# Minibinder changes against a DUF4398 domain-containing protein

The target is a DUF4398 domain-containing protein from a Planctomycetaceae bacterium.

Target sequence: MRTHALYLSTICLGLLATIGLAQQGGKPEEDPREKLLGLREVRLSASVALEQRVEDAYDRGLATMAERLHAAELRFEAEFEMSDHDGRVELCRKAVERARTLERHAKGLEQAGASPIPYSLAKLHRLELEIELQKLLIEQQENQ

Starting binder: MPEQFAAFLRSGRDEVEEHADDPETLEFIRRDGDRTFERAVELLLERGVEPEDLREVVRAARRDPDYPPAVLDLAEREIERQAGR

Structure prediction before any mutation:
Amino acid sequence: MRTHALYLSTICLGLLATIGLAQQGGKPEEDPREKLLGLREVRLSASVALEQRVEDAYDRGLATMAERLHAAELRFEAEFEMSDHDGRVELCRKAVERARTLERHAKGLEQAGASPIPYSLAKLHRLELEIELQKLLIEQQENQ
Amino acid sequence: MPEQFAAFLRSGRDEVEEHADDPETLEFIRRDGDRTFERAVELLLERGVEPEDLREVVRAARRDPDYPPAVLDLAEREIERQAGR
Repeated sequence: MRTHALYLSTICLGLLATIGLAQQGGKPEEDPREKLLGLREVRLSASVALEQRVEDAYDRGLATMAERLHAAELRFEAEFEMSDHDGRVELCRKAVERARTLERHAKGLEQAGASPIPYSLAKLHRLELEIELQKLLIEQQENQ
Repeated sequence: MPEQFAAFLRSGRDEVEEHADDPETLEFIRRDGDRTFERAVELLLERGVEPEDLREVVRAARRDPDYPPAVLDLAEREIERQAGR
């Protein structure tokens, strides 16, 4: 029952909020730690909005797997930087499982006749996340 | 070719079994899988695979109790939607 006007209004409000937060983070008198935290929060908000827009576009055939993976990477980096070690392990485990799904589905599409490039990109994306997870687990062992 | 569609169905079966105890991951698999099945059926029909050959793959898969009915129901719905029946 919802209309295009409702969706466009939601997108516009998200963009305005993102722009406003970025402008606030540029005050010259701020403590650098406070400015850094504010910028990280704005980056996270922007990455979430980007991922939603790319997923919606992908559903409509208007975005590629490459764009989808890039948005996922940007959101991962934003969340990762703001998480403690336990949060990073959990974030990475969830990201690996999502990456495995995308890789399998891209492989299936290649087998059905699609380009092999999306599968190759998804595989590398998954490998990068698995490498990061192993680094975190090694750090965990060394701190125990 | 119909063999490639059978491979799709097996992959879906194996993914659900692998994450049987992880509802959050299963929901992501389902949502992305719905989009993937739609695209895979489209590609196979464009390559000249007959809809009846795809239906036969689904019928064969239904004889295997390891296939979740939801995976097979989705595949069947997409075949019929795109075949126009």

All structures and binding outcomes here are computed from modelled interfaces, not measured.

## Helices 1 and 2 along the target

Step 1. Variant A40V behaves in the model as a binder equivalent to the running best, the starting design. On binder helix 2, Ala40 only grazes target Leu109 and Ala112. Valine rests against both to no clear advantage and is not kept.

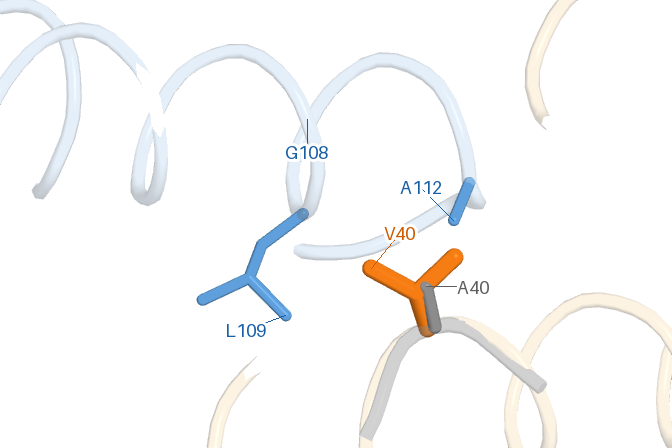
A40V beside target Gly108, Leu109 and Ala112, with the old side chain gray, the new one orange and target residues blue. These views use one predicted model apiece and draw its polar contacts as dashes; only those that persist from model to model count as bonds in the text.

Step 2. The way I see it, D32A is a large predicted loss for binding. Binder Asp32 forms a salt bridge with target Arg68, and both touches and hydrogen-bonds to target His105. The alanine variant has no reliable placement, which suggests that the carboxylate anchors helix 2.

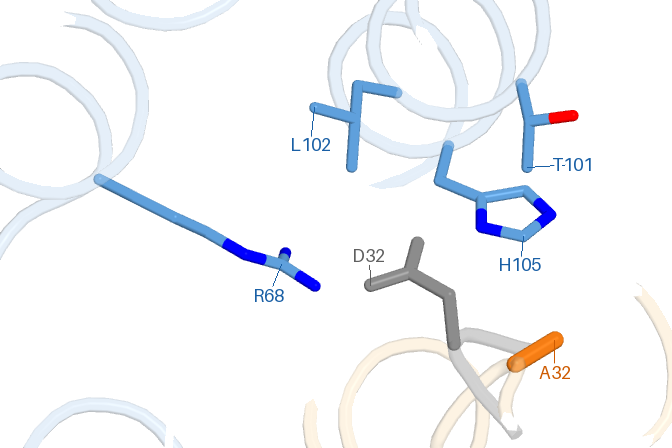
D32A overlaid on the earlier pose, near target Arg68 and His105.

Step 3. If E15T, H19R, T36S and L44Y are tested together, they should come out far behind the running best. Binder Glu15 pairs with target Arg104, and binder His19 hydrogen-bonds to target Glu97. Binder Thr36 and Leu44 between them cover target His105, Leu109 and Ala112. No dependable complex emerges, and I cannot single out a cause.

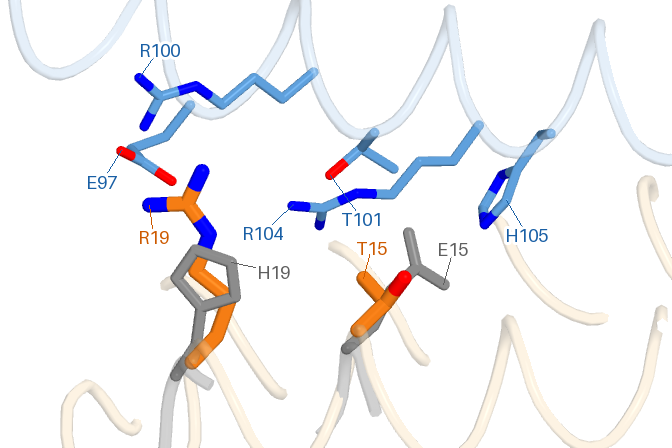
E15T and H19R overlaid on the earlier pose, near target Glu97, Arg104 and His105.

Step 4. With R39S, predicted binding weakens sharply. Binder Arg39 lies against target Leu109 without a salt bridge, so its long aliphatic stem may be what counts. Serine is probably too short to replace it, and the docking becomes uncertain.

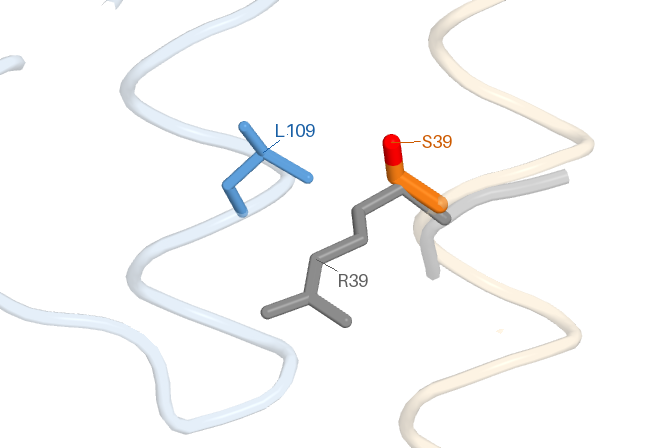
R39S beside target Leu109.

Step 5. Next to the running best, the L44F variant is predicted to bind equally well. Either side chain leans on target Ala112. The larger ring finds no new partner, and leucine stays.

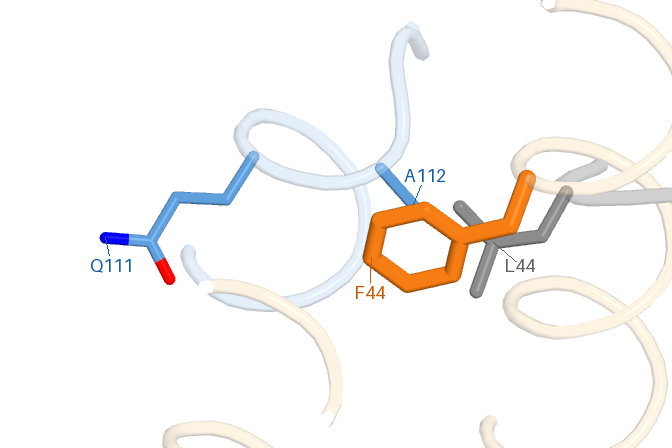
L44F beside target Gln111 and Ala112.

Step 6. The variant with Q4E, E15A, R39Q and L43R behaves in the model as a badly compromised binder. Beforehand, binder Gln4, Glu15 and Arg39 meet target Gln111, Arg104 and Leu109 respectively, while binder Leu43 covers target Ala112 and Ala114. Removing a salt bridge or putting charge over those alanines could hurt, but the variant cannot be placed reliably and the effects are inseparable.

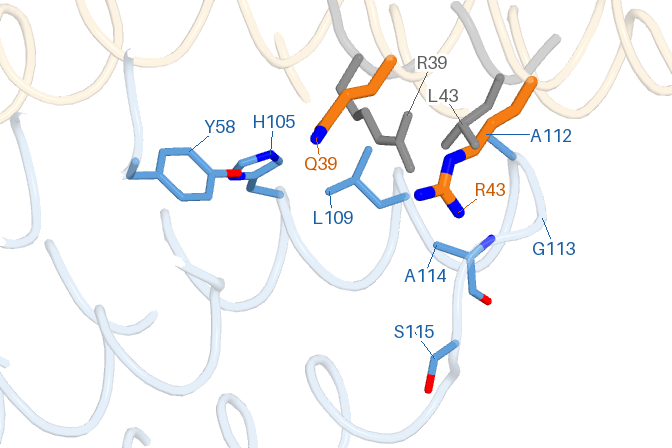
L43R and R39Q near target Leu109, Ala112 and Ala114.

Step 7. As I read the prediction, F8A is a major loss for binding. Binder Phe8 reaches from helix 1 onto target Gly108 and Leu109. Glycine leaves room for a ring to lie close to the target helix, space that alanine probably cannot fill. No convincing bound arrangement remains.

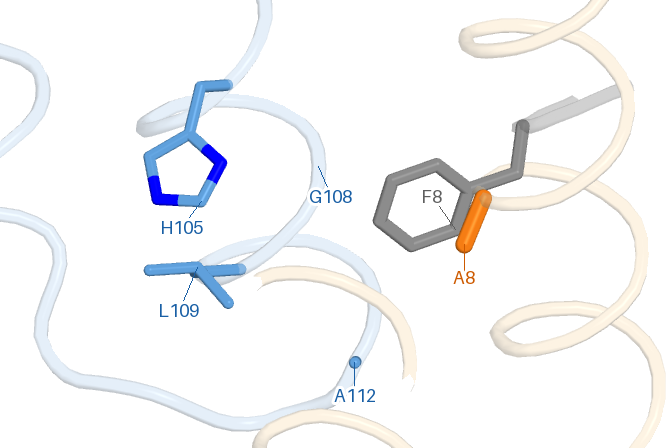
F8A near target His105, Gly108 and Leu109.

## Helix 2 and positions away from the contact face

Step 8. If T25M is tested, it should come out far ahead of the running best. Binder Thr25 has no lasting target contact, whereas methionine reaches target Glu97 and Arg98. Its flexible, nonpolar chain plausibly suits the carbon stems of these charged residues. Binder Glu15 also gains a hydrogen bond to target Thr101. T25M is carried forward.

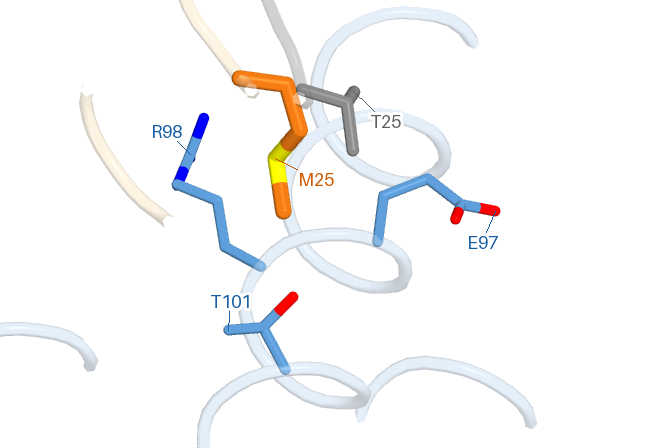
T25M beside target Glu97, Arg98 and Thr101.

Step 9. With D32E, A40V, L44F and V71L, predicted binding improves. Binder Glu32 keeps the bridge to target Arg68 and extends its packing to target Thr101 and Leu102, though it nears the like-charged target Glu55. Binder Thr36 gains a hydrogen bond to target His105. Binder Val40 and Phe44 repeat their earlier contacts, and binder Leu71, on helix 4, makes no stable one. The longer acid is a plausible cause, but it is not isolated. All four changes are kept.

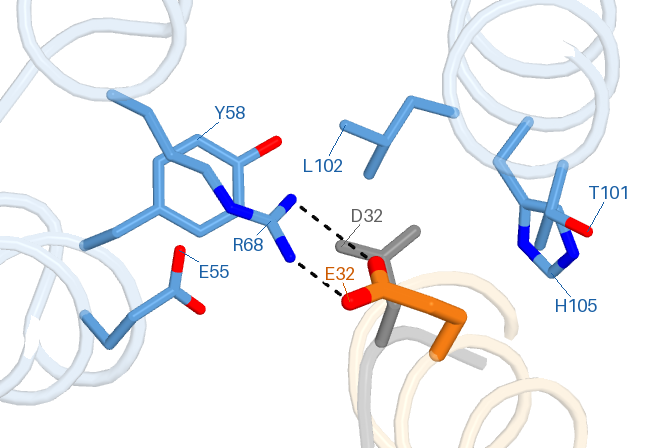
D32E among target Glu55, Arg68, Thr101, Leu102 and His105.

Step 10. Next to the running best, the variant with A20R, F37Y, R63A and Q82N is predicted to bind better. None of these positions touches the target consistently, before or after, and binder Glu24 loses its salt bridge to target Lys94. The contacts do not explain the gain. This variant becomes the running best.

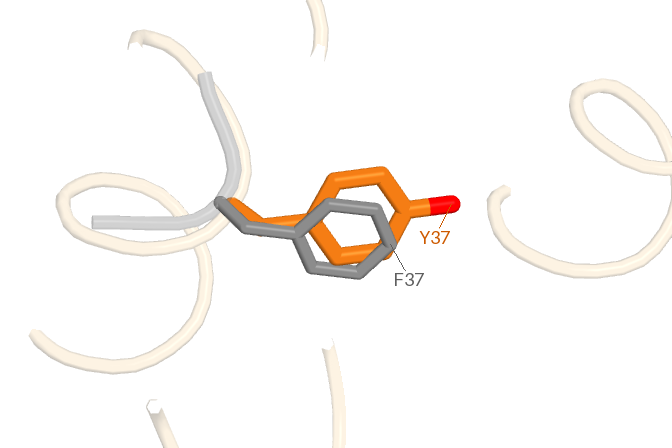
F37Y, with no target residue near enough to draw.

Step 11. Variant F28Y behaves in the model much like the running best. Both rings sit on target Arg98, Thr101 and Leu102. The hydroxyl adds no contact, and phenylalanine stays.

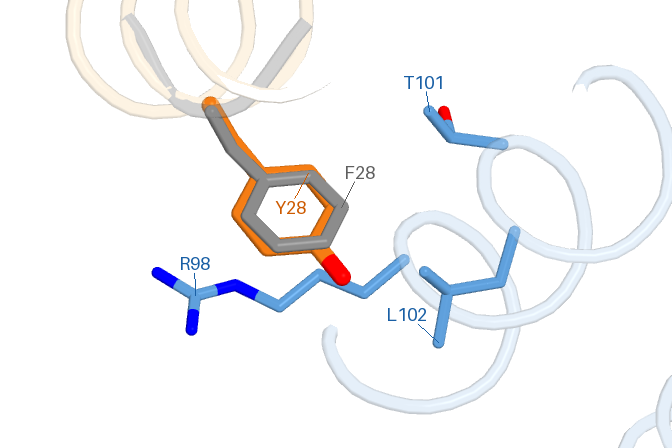
F28Y beside target Arg98, Thr101 and Leu102.

Step 12. The way I see it, combining E15A, F28L, E32K and R39I is a large predicted loss for binding. The set removes the acids paired with target Arg104 and Arg68 and shrinks side chains over target Leu102 and Leu109. Repulsion between binder Lys32 and target Arg68 may contribute, but there is no trustworthy pose to inspect.

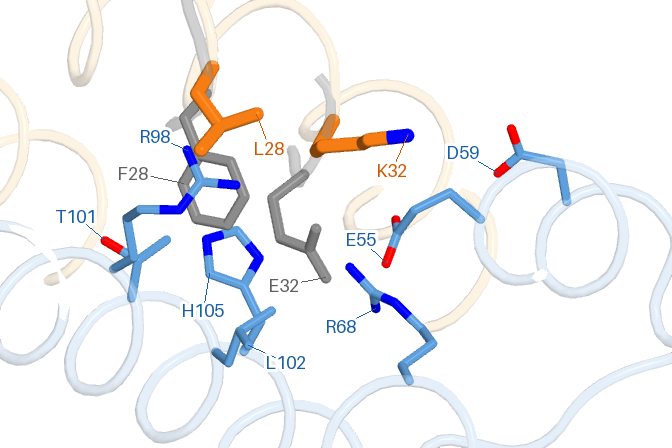
E32K and F28L overlaid on the earlier pose, near target Arg68, Arg98 and Leu102.

## The target helix from Glu97 to Ala112

Step 13. If T36L is tested, it should come out far behind the running best. Leucine still touches target His105 and Leu109 but cannot make threonine's hydrogen bond to the histidine. Binder Phe8 and Glu32 also stop packing on that histidine, although Glu32 gains a hydrogen bond to it. I infer that a small polar side chain fits these particular surroundings better.

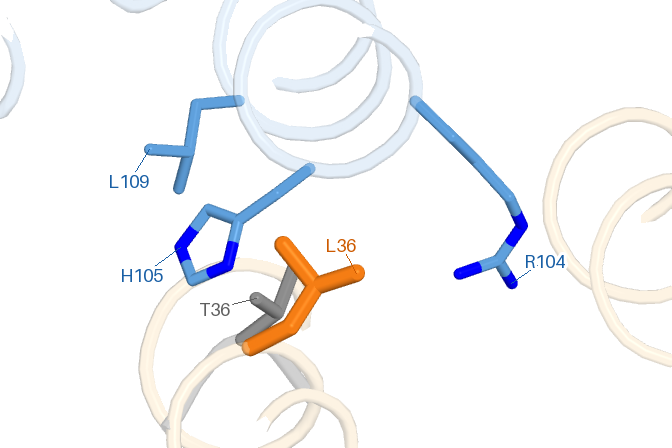
T36L beside target Arg104, His105 and Leu109.

Step 14. With F44R, predicted binding holds steady. Arginine keeps the contact with target Ala112, while binder Arg47 loses its hydrogen bonds to the backbone of target Gln111 and Ala112. This edge seems tolerant, and the change is not kept.

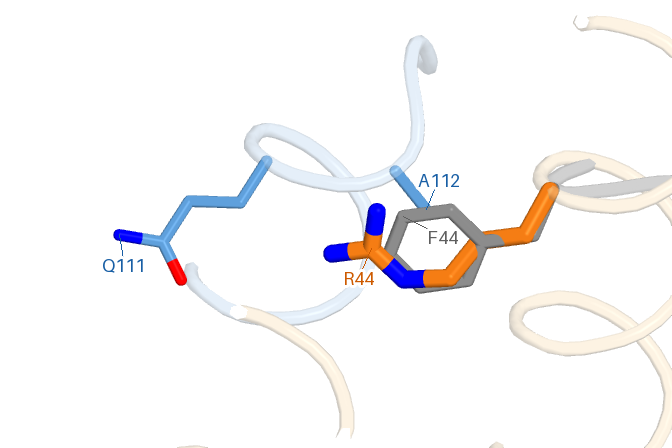
F44R beside target Gln111 and Ala112.

Step 15. Next to the running best, the M25K variant is predicted to bind worse. Lysine still touches target Glu97 and hydrogen-bonds to its backbone and to target Thr101, but gives up methionine's packing on target Arg98. The new bonds apparently do not repay that loss, perhaps because a positive charge is unwelcome near arginine.

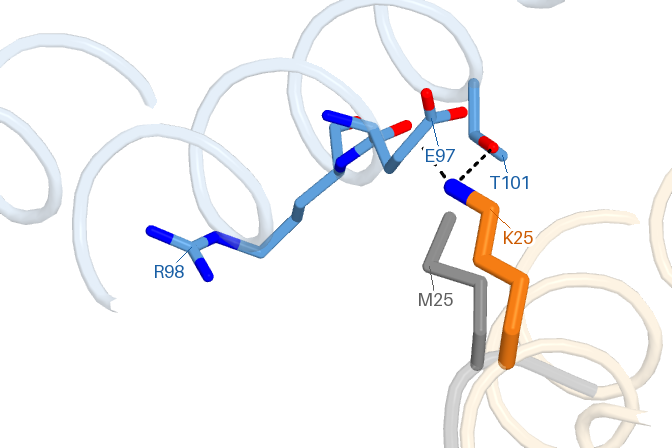
M25K beside target Glu97, Arg98 and Thr101.

Step 16. The variant with F28H, I29W, E32K and R47Y behaves in the model as a severely compromised binder. It makes the ring over target Leu102 more polar, adds bulk by target Thr101, reverses the charge facing target Arg68, and removes the arginine bonded to the target backbone. Its placement is unresolved. It shares E32K with step 12, which is suggestive but does not isolate that change.

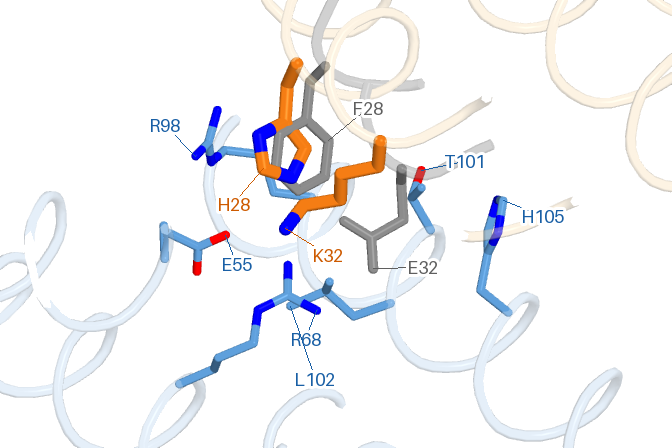
E32K and F28H overlaid on the earlier pose, near target Arg68, Arg98 and Leu102.

Step 17. As I read the prediction, E15Q is a loss for binding. Glutamine keeps the hydrogen bond to target Thr101 but loses the packing there, along with the salt bridge and packing on target Arg104. A new hydrogen bond from binder Tyr37 to that arginine does not compensate. Since the amide nearly matches the acid in size, charge is the likely difference.

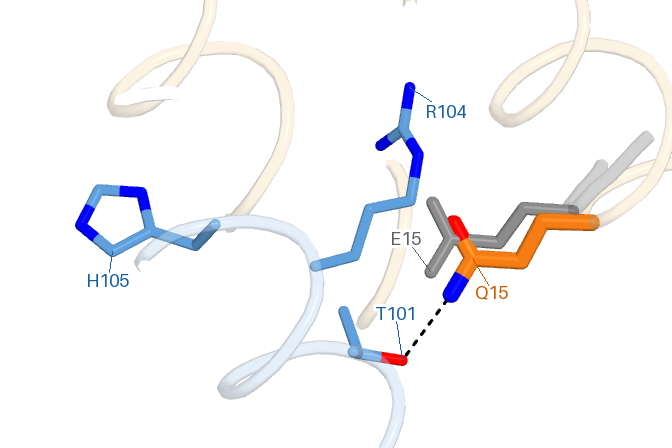
E15Q beside target Thr101, Arg104 and His105.

Step 18. If S11W, H19K, M25N and T36L are tested together, they should come out level with the running best. Binder Ser11 only brushes target Arg104, whereas tryptophan spreads across target Arg104, Lys107, Gly108 and Gln111. Binder Lys19 loses histidine's hydrogen bond to target Glu97, which now forms a salt bridge with binder Arg20. Binder Asn25 scarcely reaches target Glu97 and Arg98, and binder Leu36 adds contact with target Gly108 but lacks the hydrogen bond to target His105. Because T36L alone is costly, something here seems to offset it, possibly the tryptophan. The set is not kept.

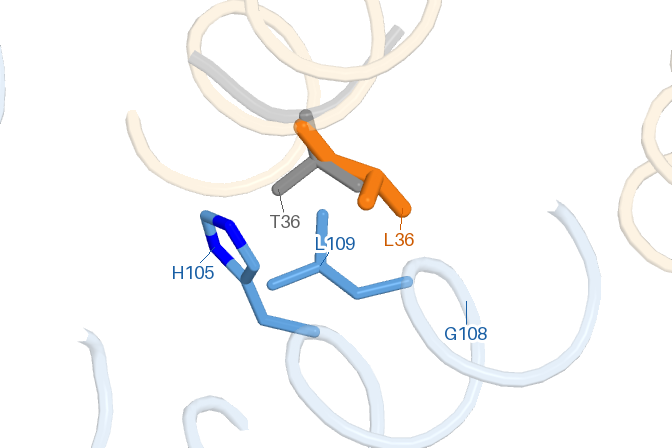
T36L beside target His105, Gly108 and Leu109.

## The whole interface

The overall best is the design from step 10, which carries A20R, T25M, D32E, F37Y, A40V, L44F, R63A, V71L and Q82N. Its interface is modelled with confidence, and it is predicted to bind far better than the start.

Final binder: MPEQFAAFLRSGRDEVEEHRDDPEMLEFIRREGDRTYERVVELFLERGVEPEDLREVVRAARADPDYPPALLDLAEREIERNAGR

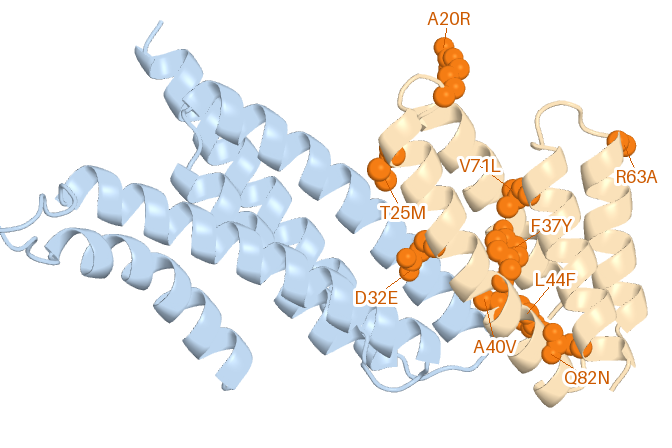
The final complex, with the target pale blue, the binder pale orange and side chains that differ from the start as orange spheres.

On binder helix 1, the predictions favor a large nonpolar ring at position 8 over target Gly108 and an acid at position 15 facing target Arg104. On binder helix 2, they favor methionine at 25 against target Glu97 and Arg98, an acid at 32 for target Arg68, threonine at 36 beside target His105, and a long side chain such as arginine at 39 over target Leu109.

Binder position 28 accepts phenylalanine or tyrosine, 40 accepts alanine or valine, and 44 tolerates leucine, phenylalanine or arginine. The predictions argue against trimming binder positions 8 or 39, removing either acid, placing lysine at 25, or introducing leucine at 36 on its own.